Q: The target is a bacterial ATPase with this sequence: MIEISLEKRCLTIDRITGALAQAAYSRSAMKPELLTRLEQLAAPYAPLPSWSVHPNTIRALVRRYSEQSAFYPLEEMAQWLAYQRYGLFLLPGHQPLFYARTEHKTVCPNRSATAALGEACLGLVMQSLYHGRLLARPIGDYPDAVCAHPTDQTLYLGEAKATAAQTVDDIKRVIDSELPRFIPFVVAANALDNTPTKVLGLLVGTTILSSDQWHCAISEVQV

The starting design is this 64-residue minibinder: GRSEEERRESEEHLRQLAYFAYWLARRLGISEEQARAFAKKVFEFFGGEELLESFFEEIRRRER

Co-folded model of the target and the binder:
């Protein structure tokens, strides 16, 4: 079982903050003003009940939500974590990367494996916490997914970020750095003023702390 | 002042946002006429209305 701790914060933004995010995405000089504004608007992260998830559920979510070319993302991540903790690359049952490791004396997780696990966690959050059903993946590969609630006309825009062997604070900094890109998409989706009465942006950062202990930080964005 | 690179990046991002709004509307079954109106709202929110004509020409080309 993989134990996933969760925390969530909410950001309620307005048109001015949306325009500032778009400007800050393209102009680094505008970023300090955006960050000051976001600090004023953000509620702090609050813990949510943790999840205990079977690895096969994560594998199924990778297949459904990930576009990454990672055949065995859980096994690749476990192999990298064992190297980091014990300096051992020769663990029984590890994937073909085992041979390449011995030639170079270094092992890095495949970035596709890390991203695939993050996208699976995004899917888990969207399905299990928000009851969304995958509607589509955007053509431009951003955000990662669009989901719809089956009964209450809510749309969810989901974007995943993931790190391994770093702190929970590191993924929160990654989330903050992504907000200038992400917020304008939430604003753009809110231009749909017909039948969806609500659009939520879900920026989900996953930290893989160990092979069986993960953490998700959820930044919920609404206009 | 913005640099030319920053201006070009901003215009490309605006087109991506507008296309996302158009695409999402069409995915939800909204008419092409209304989907174009939603894309126009993106340029109204963020600026760049001078890009509208070229944007709609590109959409028309892609759908042929």
């Amino acid at each position: 079982m993989i134990e996933i701790s969760l925390e969530k914060r909410c950001l309620t933004i307005d048109r001015i903050t949306g325009a500032l995010a778009q400007a800050a995405y393209s102009r680094s000089a505008m970023k300090p003003e955006l960050l000051t504004r976001l600090e004023q608007l953000a509620a702090p992260y609050a813990p949510l009940p943790s999840w205990s998830v079977h690895p096969n559920t994560i594998r199924a979510l990778v297949r459904r939500y990930s576009e990454q070319s990672a055949f065995y993302p859980l096994e690749e991540m476990a192999q990298w974590l064992a190297y980091q903790r014990y300096g051992l690359f020769l663990l029984p049952g590890h994937q073909p990367l085992f041979y390449a490791r011995t030639e170079h004396k270094t092992v890095c997780p495949n970035r596709s494996a890390t991203a695939a696990l993050g996208e699976a966690c995004l899917g888990l959050v969207m399905q299990s916490l928000y009851h969304g059903r995958l509607l589509a993946r955007p053509i431009g590969d951003y955000p990662d997914a669009v989901c719809a609630h089956p009964t209450d006309q809510t749309l969810y825009l989901g974007e995943a970020k993931a790190t391994a062997a770093q702190t929970v604070d590191d993924i929160k900094r990654v989330i903050d750095s992504e907000l200038p890109r992400f917020i304008p998409f939430v604003v753009a989706a809110n231009a749909l003023d017909n039948t969806p009465t609500k659009v939520l942006g879900l920026l989900v950062g996953t930290t893989i702390l160990s092979s069986d202990q993960w953490h998700c930080a959820i930044s919920e964005v609404q206009v | 002042g913005r640099s030319e690179e920053e201006r070009r990046e901003s215009e490309e991002h605006l087109r991506q946002l507008a296309y996302f709004a158009y695409w999402l509307a069409r995915r939800l079954g909204i008419s092409e006429e209304q989907a174009r109106a939603f894309a126009k709202k993106v340029f109204e929110f963020f600026g760049g209305e001078e890009l509208l004509e070229s944007f709609f020409e590109e959409i028309r080309r892609r759908e042929r």

A: All structures and changes in binding discussed here are predictions, not measurements.

Q: Is the design with F20→Y, R27→L and F46→I predicted to bind better than the start, worse, or the same?

A: Far worse. Y20 loses the phenylalanine's contacts with target P138 and V146, and L27 cannot make the arginine's hydrogen bond to the target's L135 backbone. Where F46 lies against target A19, Q22, P184 and V187, I46 reaches only Q22. Any of these losses could contribute.

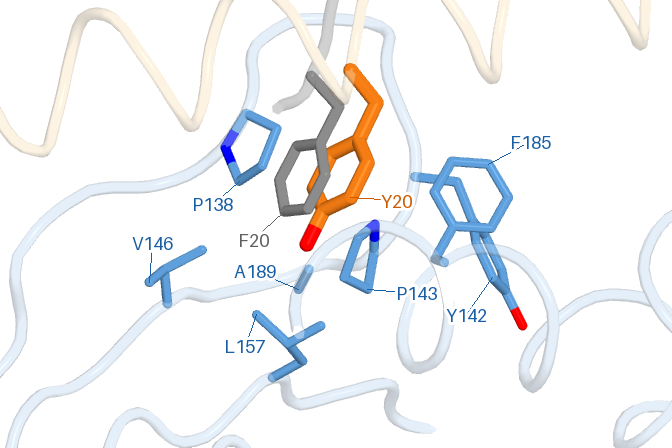
Binder F20→Y near target P138, P143, V146 and F185, with the old side chain gray, the new one orange and target residues blue. Dashes in these pictures mark polar contacts in a single prediction; a bond that most other predictions lack is treated as absent in the text.

Q: Do R2→F, H13→I and K41→R reduce the starting design's predicted affinity?

A: No, they leave it about as is. Binder position 2 still touches target R27. I13 gives up a hydrogen bond to target Q22 and rests on Y25 and S26, while R41 trades a salt bridge with target D193 for a hydrogen bond to the A191 backbone. These exchanges may balance out, and the start remains the best design so far.

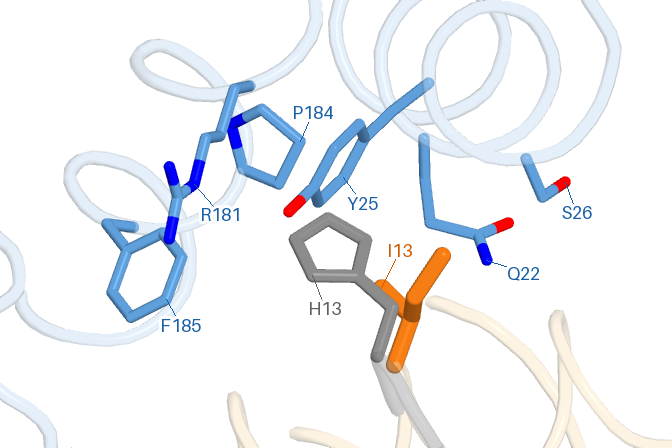
Binder H13→I beside target Q22, Y25, S26 and P184.

Q: Does F46→D disrupt the modelled association with the target?

A: Yes, it weakens it. The aspartate forms a hydrogen bond to target S26 and a salt bridge with target R27, but abandons the largely nonpolar patch that the phenylalanine covers. Binder H13 also loses its hydrogen bond to target Q22. The new polar contacts apparently cannot repay the loss of the ring's packing.

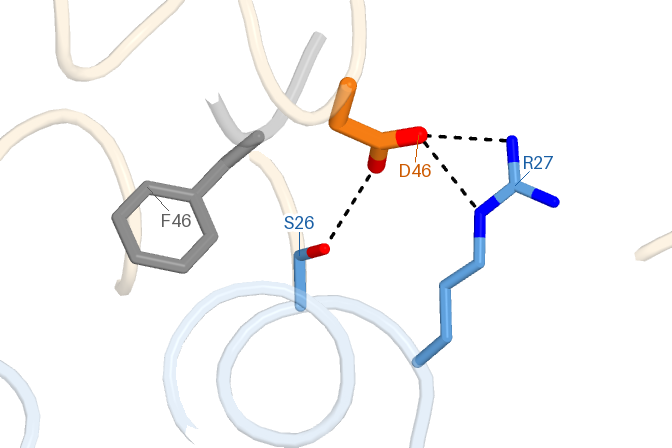
Binder F46→D near target S26 and R27, with the old binder superimposed on the new pose.

Q: Are S10→Q and H13→I expected to let the binder engage more strongly?

A: No, less strongly than the start. Q10, like the serine, only grazes target Q22 and S26. I13 again loses the histidine's hydrogen bond to target Q22 and its contact with P184. Since H13→I also appears in a design that holds level, it cannot simply take the blame.

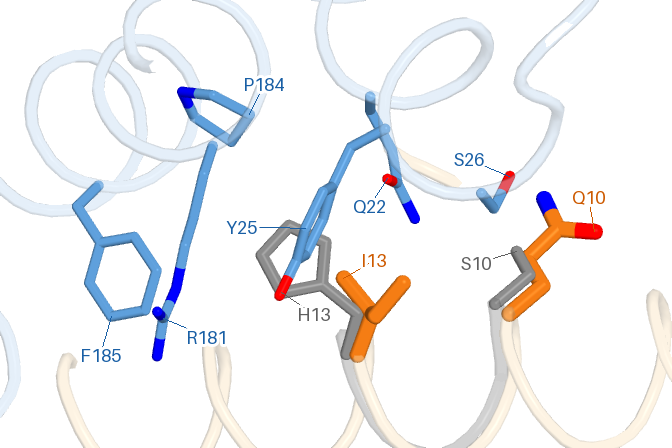
Binder H13→I and S10→Q with target Q22, Y25 and S26.

Q: How do L17→E, V42→L and F46→L compare with the start in predicted binding?

A: Far worse, with no reliable placement on the target from which to read new contacts. In the start, L17 sits against target P184 and F185, and V42 skims A188. Burying a charge at binder position 17 is plausibly costly, as is losing the F46 ring, but their effects are not separated.

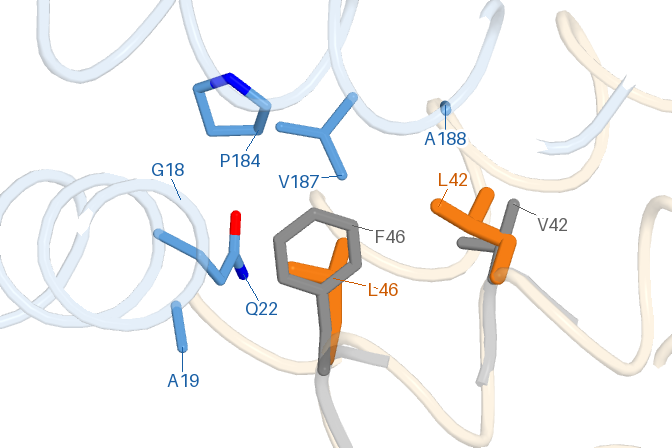
Binder F46→L and V42→L near target A19, Q22, P184 and A188, with the variant superimposed on the earlier pose.

Q: Does F38→H, in the binder's second helix, lower the computed affinity?

A: No, it raises it. F38 touches target L192 and N194, whereas the histidine keeps only L192. A smaller, more polar ring may suit a target loop that also carries D193, though the contacts alone do not explain the gain. This becomes the best design so far, and H38 carries forward.

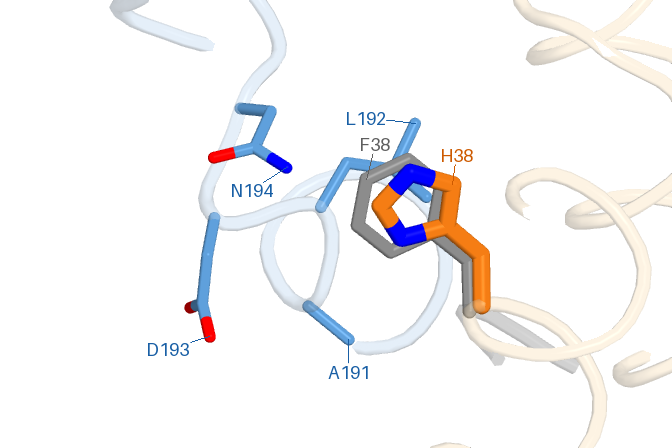
Binder F38→H beside target A191, L192, D193 and N194.

Q: Does adding A21→I and I30→K disrupt the predicted association?

A: No, it promotes it. In the binder's first helix, A21 hardly reaches the target, while isoleucine settles against target A188 and A189. In the binder's loop, K30 replaces a glancing contact with target T195 by a hydrogen bond to the D193 backbone. Filling a nonpolar gap and adding a polar link could each help, and both substitutions join H38 in the best design so far.

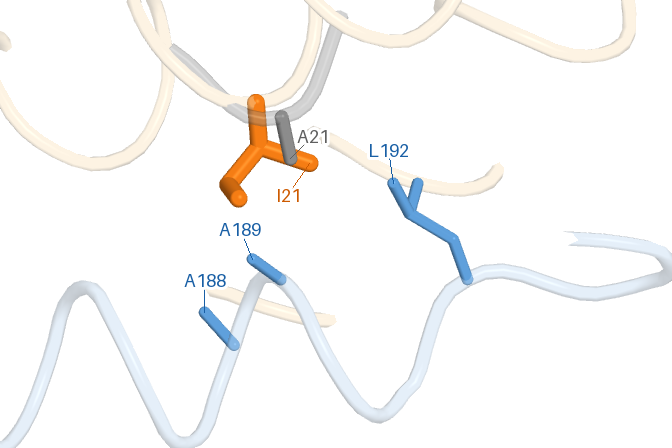
Binder A21→I with target A188, A189 and L192.

Q: Will W23→L strengthen engagement in the model?

A: No, it stays about as strong. The tryptophan lies against target A136, P138 and V146, whereas leucine makes no lasting contact, and binder Y19 loses target I139 too. That packing seems dispensable here, for reasons the contacts do not reveal. W23 is retained.

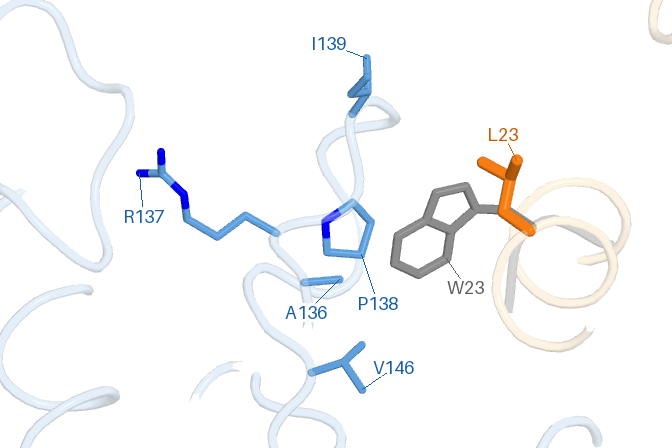
Binder W23→L near target A136, P138, I139 and V146.

Q: With E6→F, F20→E and K41→Y, is predicted binding better, worse or unchanged?

A: Far worse than the best design so far, and the binder shifts position. F20 occupies a hydrophobic pocket formed by target P138, P143, V146, L157 and F185. Glutamate loses most of that packing and, despite a salt bridge with target R181, sits near the like-charged D141. Y41 loses the salt bridge to target D193, and F6 makes little contact. Charge at the pocket is a likely culprit, though it is not isolated.

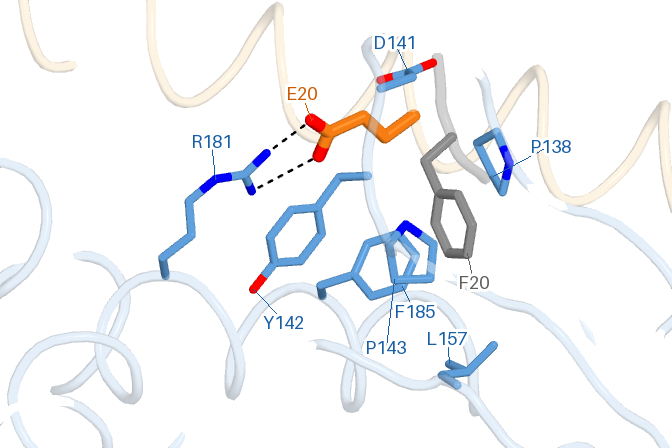
Binder F20→E among target P138, D141, Y142, R181 and F185.

Q: Do S10→Y, A25→L and F46→V reduce the expected affinity?

A: Yes, greatly. V46 has no stable contact to replace the ring's hold on target A19, Q22 and P184. Y10 still touches target S26 but loses the serine's hydrogen bond, while L25 gains closer contact with target L192. The result fits a need for a large side chain at binder position 46, although the other substitutions may contribute.

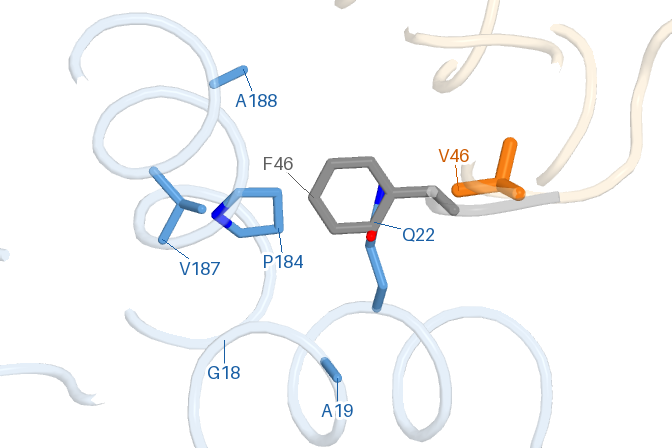
Binder F46→V near target A19, Q22, P184 and V187.

Q: Do L14→H and L17→R disrupt association in the prediction?

A: Yes, association suffers. H14 keeps the leucine's contact with target Q22. R17 stays against target P184 and F185, adding contact with A188 and a hydrogen bond to Q22. Extra contacts need not help: polar groups replacing leucines may pay more to shed water than they recover at the interface.

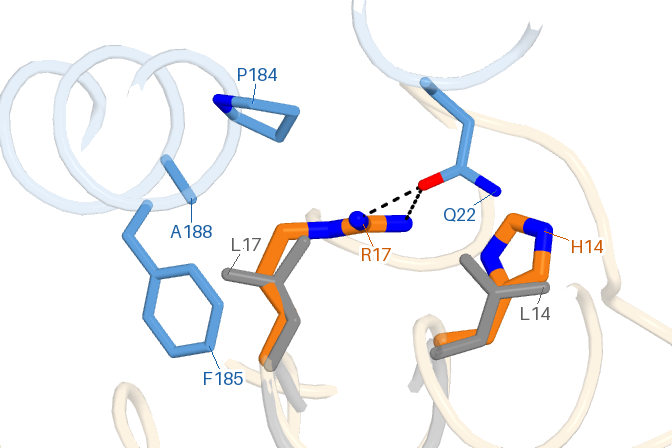
Binder L17→R and L14→H with target Q22, P184, F185 and A188.

Q: Will L17→Y, Y19→V and L28→F give stronger predicted engagement?

A: No, far weaker, and the binder's position becomes uncertain. In the best design so far, L17 meets target P184 and F185, Y19 meets target I139, and L28 meets target L155. Tyrosine may be too bulky at position 17, but without a dependable structure that is only an inference.

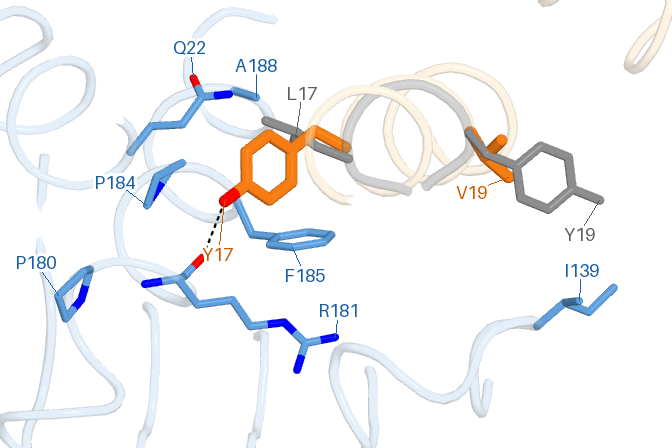
Binder L17→Y and Y19→V near target I139, P184 and F185.

Q: Is the design with S10→N and K30→T computed to be better, worse or the same?

A: About the same, so neither is kept. N10 hydrogen-bonds to target Q22 in place of S26. T30 loses the lysine's bond to the target's D193 backbone, while binder Q16 gains one to the target's G140 backbone. The lysine's bond therefore looks nonessential.

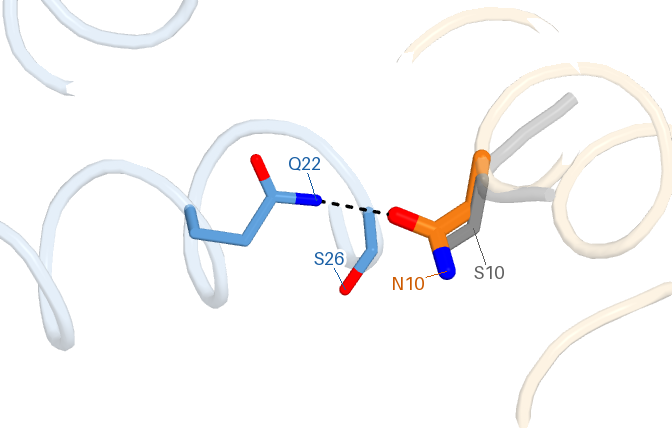
Binder S10→N beside target Q22 and S26.

Q: Do L17→F and R27→K lower the binder's predicted affinity?

A: Yes, sharply, and no trustworthy bound arrangement emerges. Lysine might fail to reproduce the arginine's hydrogen bond to the target's L135 backbone. However, this is another poor design with an aromatic residue at binder position 17, which suggests limited room against target P184 and F185.

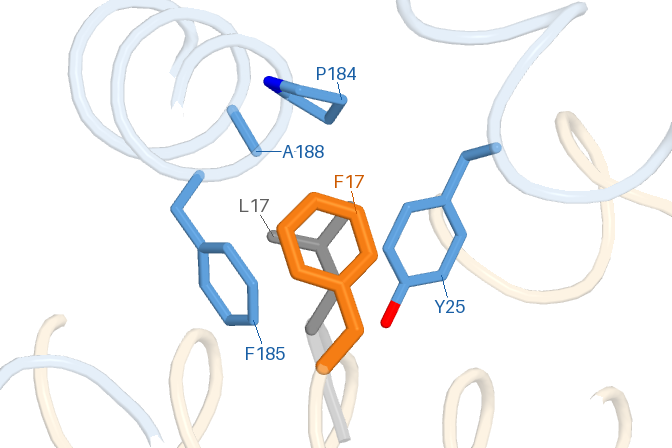
Binder L17→F with target Y25, P184, F185 and A188.

Q: Do L24→M, L28→F and F45→L disrupt the computed association?

A: Yes, it is weakened. M24 keeps target L192 and adds A189, F28 keeps target L155 and adds T195 and P196, and L45 keeps target R15 but loses A19. Binder S10 also loses its hydrogen bond to target S26. With gains and losses mixed, the contacts single out no cause.

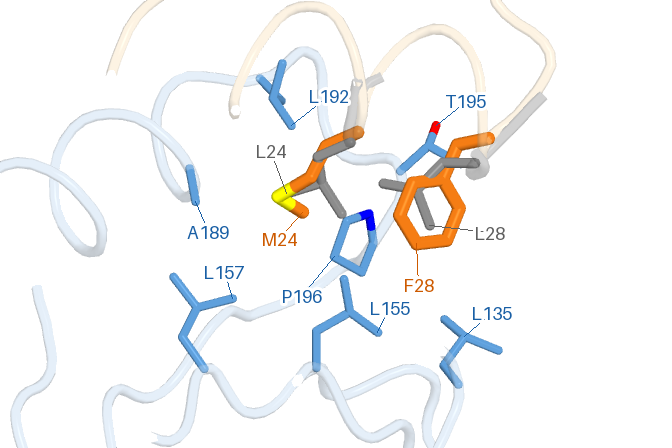
Binder L28→F and L24→M near target L155, A189, L192 and P196.

Q: Is H13→A expected to make the binder engage more strongly?

A: No, about as strongly. In the best design so far, the histidine rests only on target Y25, and alanine preserves that contact. The ring seems to add little in this setting, but with no gain, H13 stays.

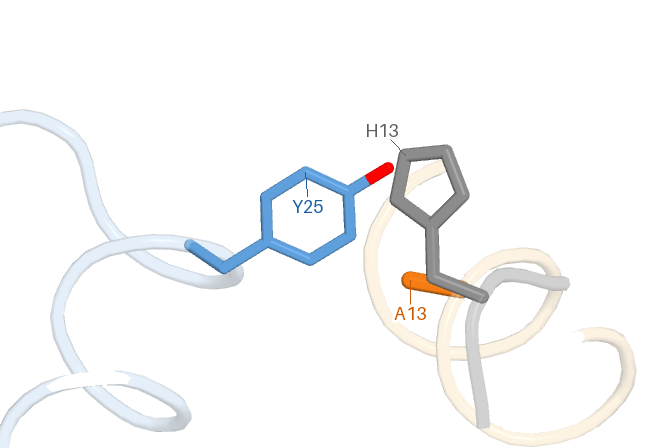
Binder H13→A beside target Y25.

Q: Is K30→L better, worse or the same for predicted binding?

A: About the same. Leucine exchanges the hydrogen bond to the target's D193 backbone for contact with N194. K30 stays, but this tolerance hints that A21→I matters more in their shared improvement.

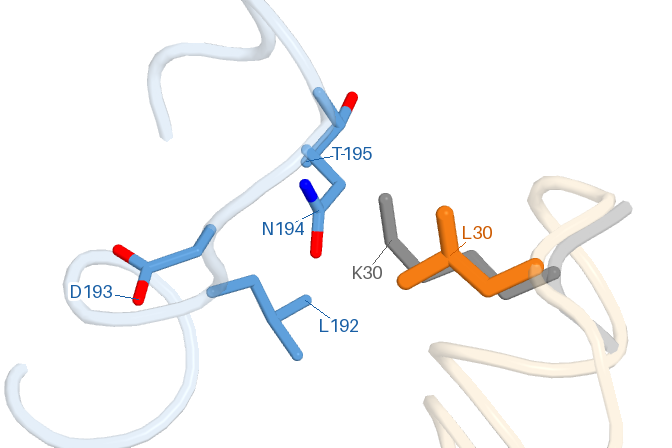
Binder K30→L near target L192, D193, N194 and T195.

Q: Do R2→M, E9→V and L17→I reduce the modelled affinity?

A: No, they raise it, and all are kept. M2 still touches target R27 but removes a positive charge from beside it. V9 nestles against target Y25 and S26, where glutamate only brushes Y25. I17 keeps the leucine's contacts with target P184 and F185. Less repulsion and added packing are plausible reasons, though no substitution can be credited alone.

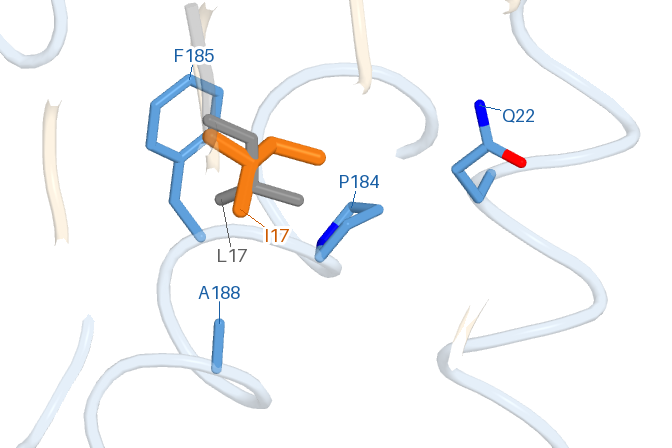
Binder L17→I with target Q22, P184, F185 and A188.

Q: Which design is best overall?

A: The one carrying R2→M, E9→V, L17→I, A21→I, I30→K and F38→H. It is predicted to bind far better than the start, with a confidently modelled interface. Its sequence is: GMSEEERRVSEEHLRQIAYFIYWLARRLGKSEEQARAHAKKVFEFFGGEELLESFFEEIRRRER

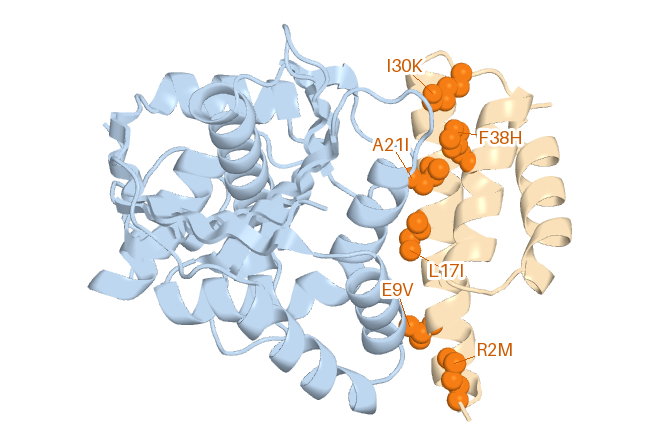
The whole final complex, with the target pale blue, the binder pale orange and side chains that differ from the start as orange spheres.

Q: What does this target want from a binder?

A: The predictions favor a closely fitted hydrophobic face. On the binder's first helix, that means leucine or isoleucine at 17 against target P184 and F185, phenylalanine at 20 in the pocket around target P138, V146 and L157, and probably isoleucine at 21 against target A188 and A189. On the second helix, they favor phenylalanine at 46, over target A19, Q22 and P184, and histidine over phenylalanine at 38.

Around that core, the best design has an uncharged residue at 2 beside target R27 and valine at 9 against target Y25. It also keeps binder R27 bonded to the target's L135 backbone and binder K41 paired with target D193. Binder positions 13, 23 and 30 each tolerate a substitution on its own.

The predictions disfavor designs with charged or aromatic residues at 17, tyrosine or glutamate at 20, or smaller residues at 46, although only F46→D among these is seen in isolation. Across the series, suitable shape and polarity appear to matter more than extra contacts.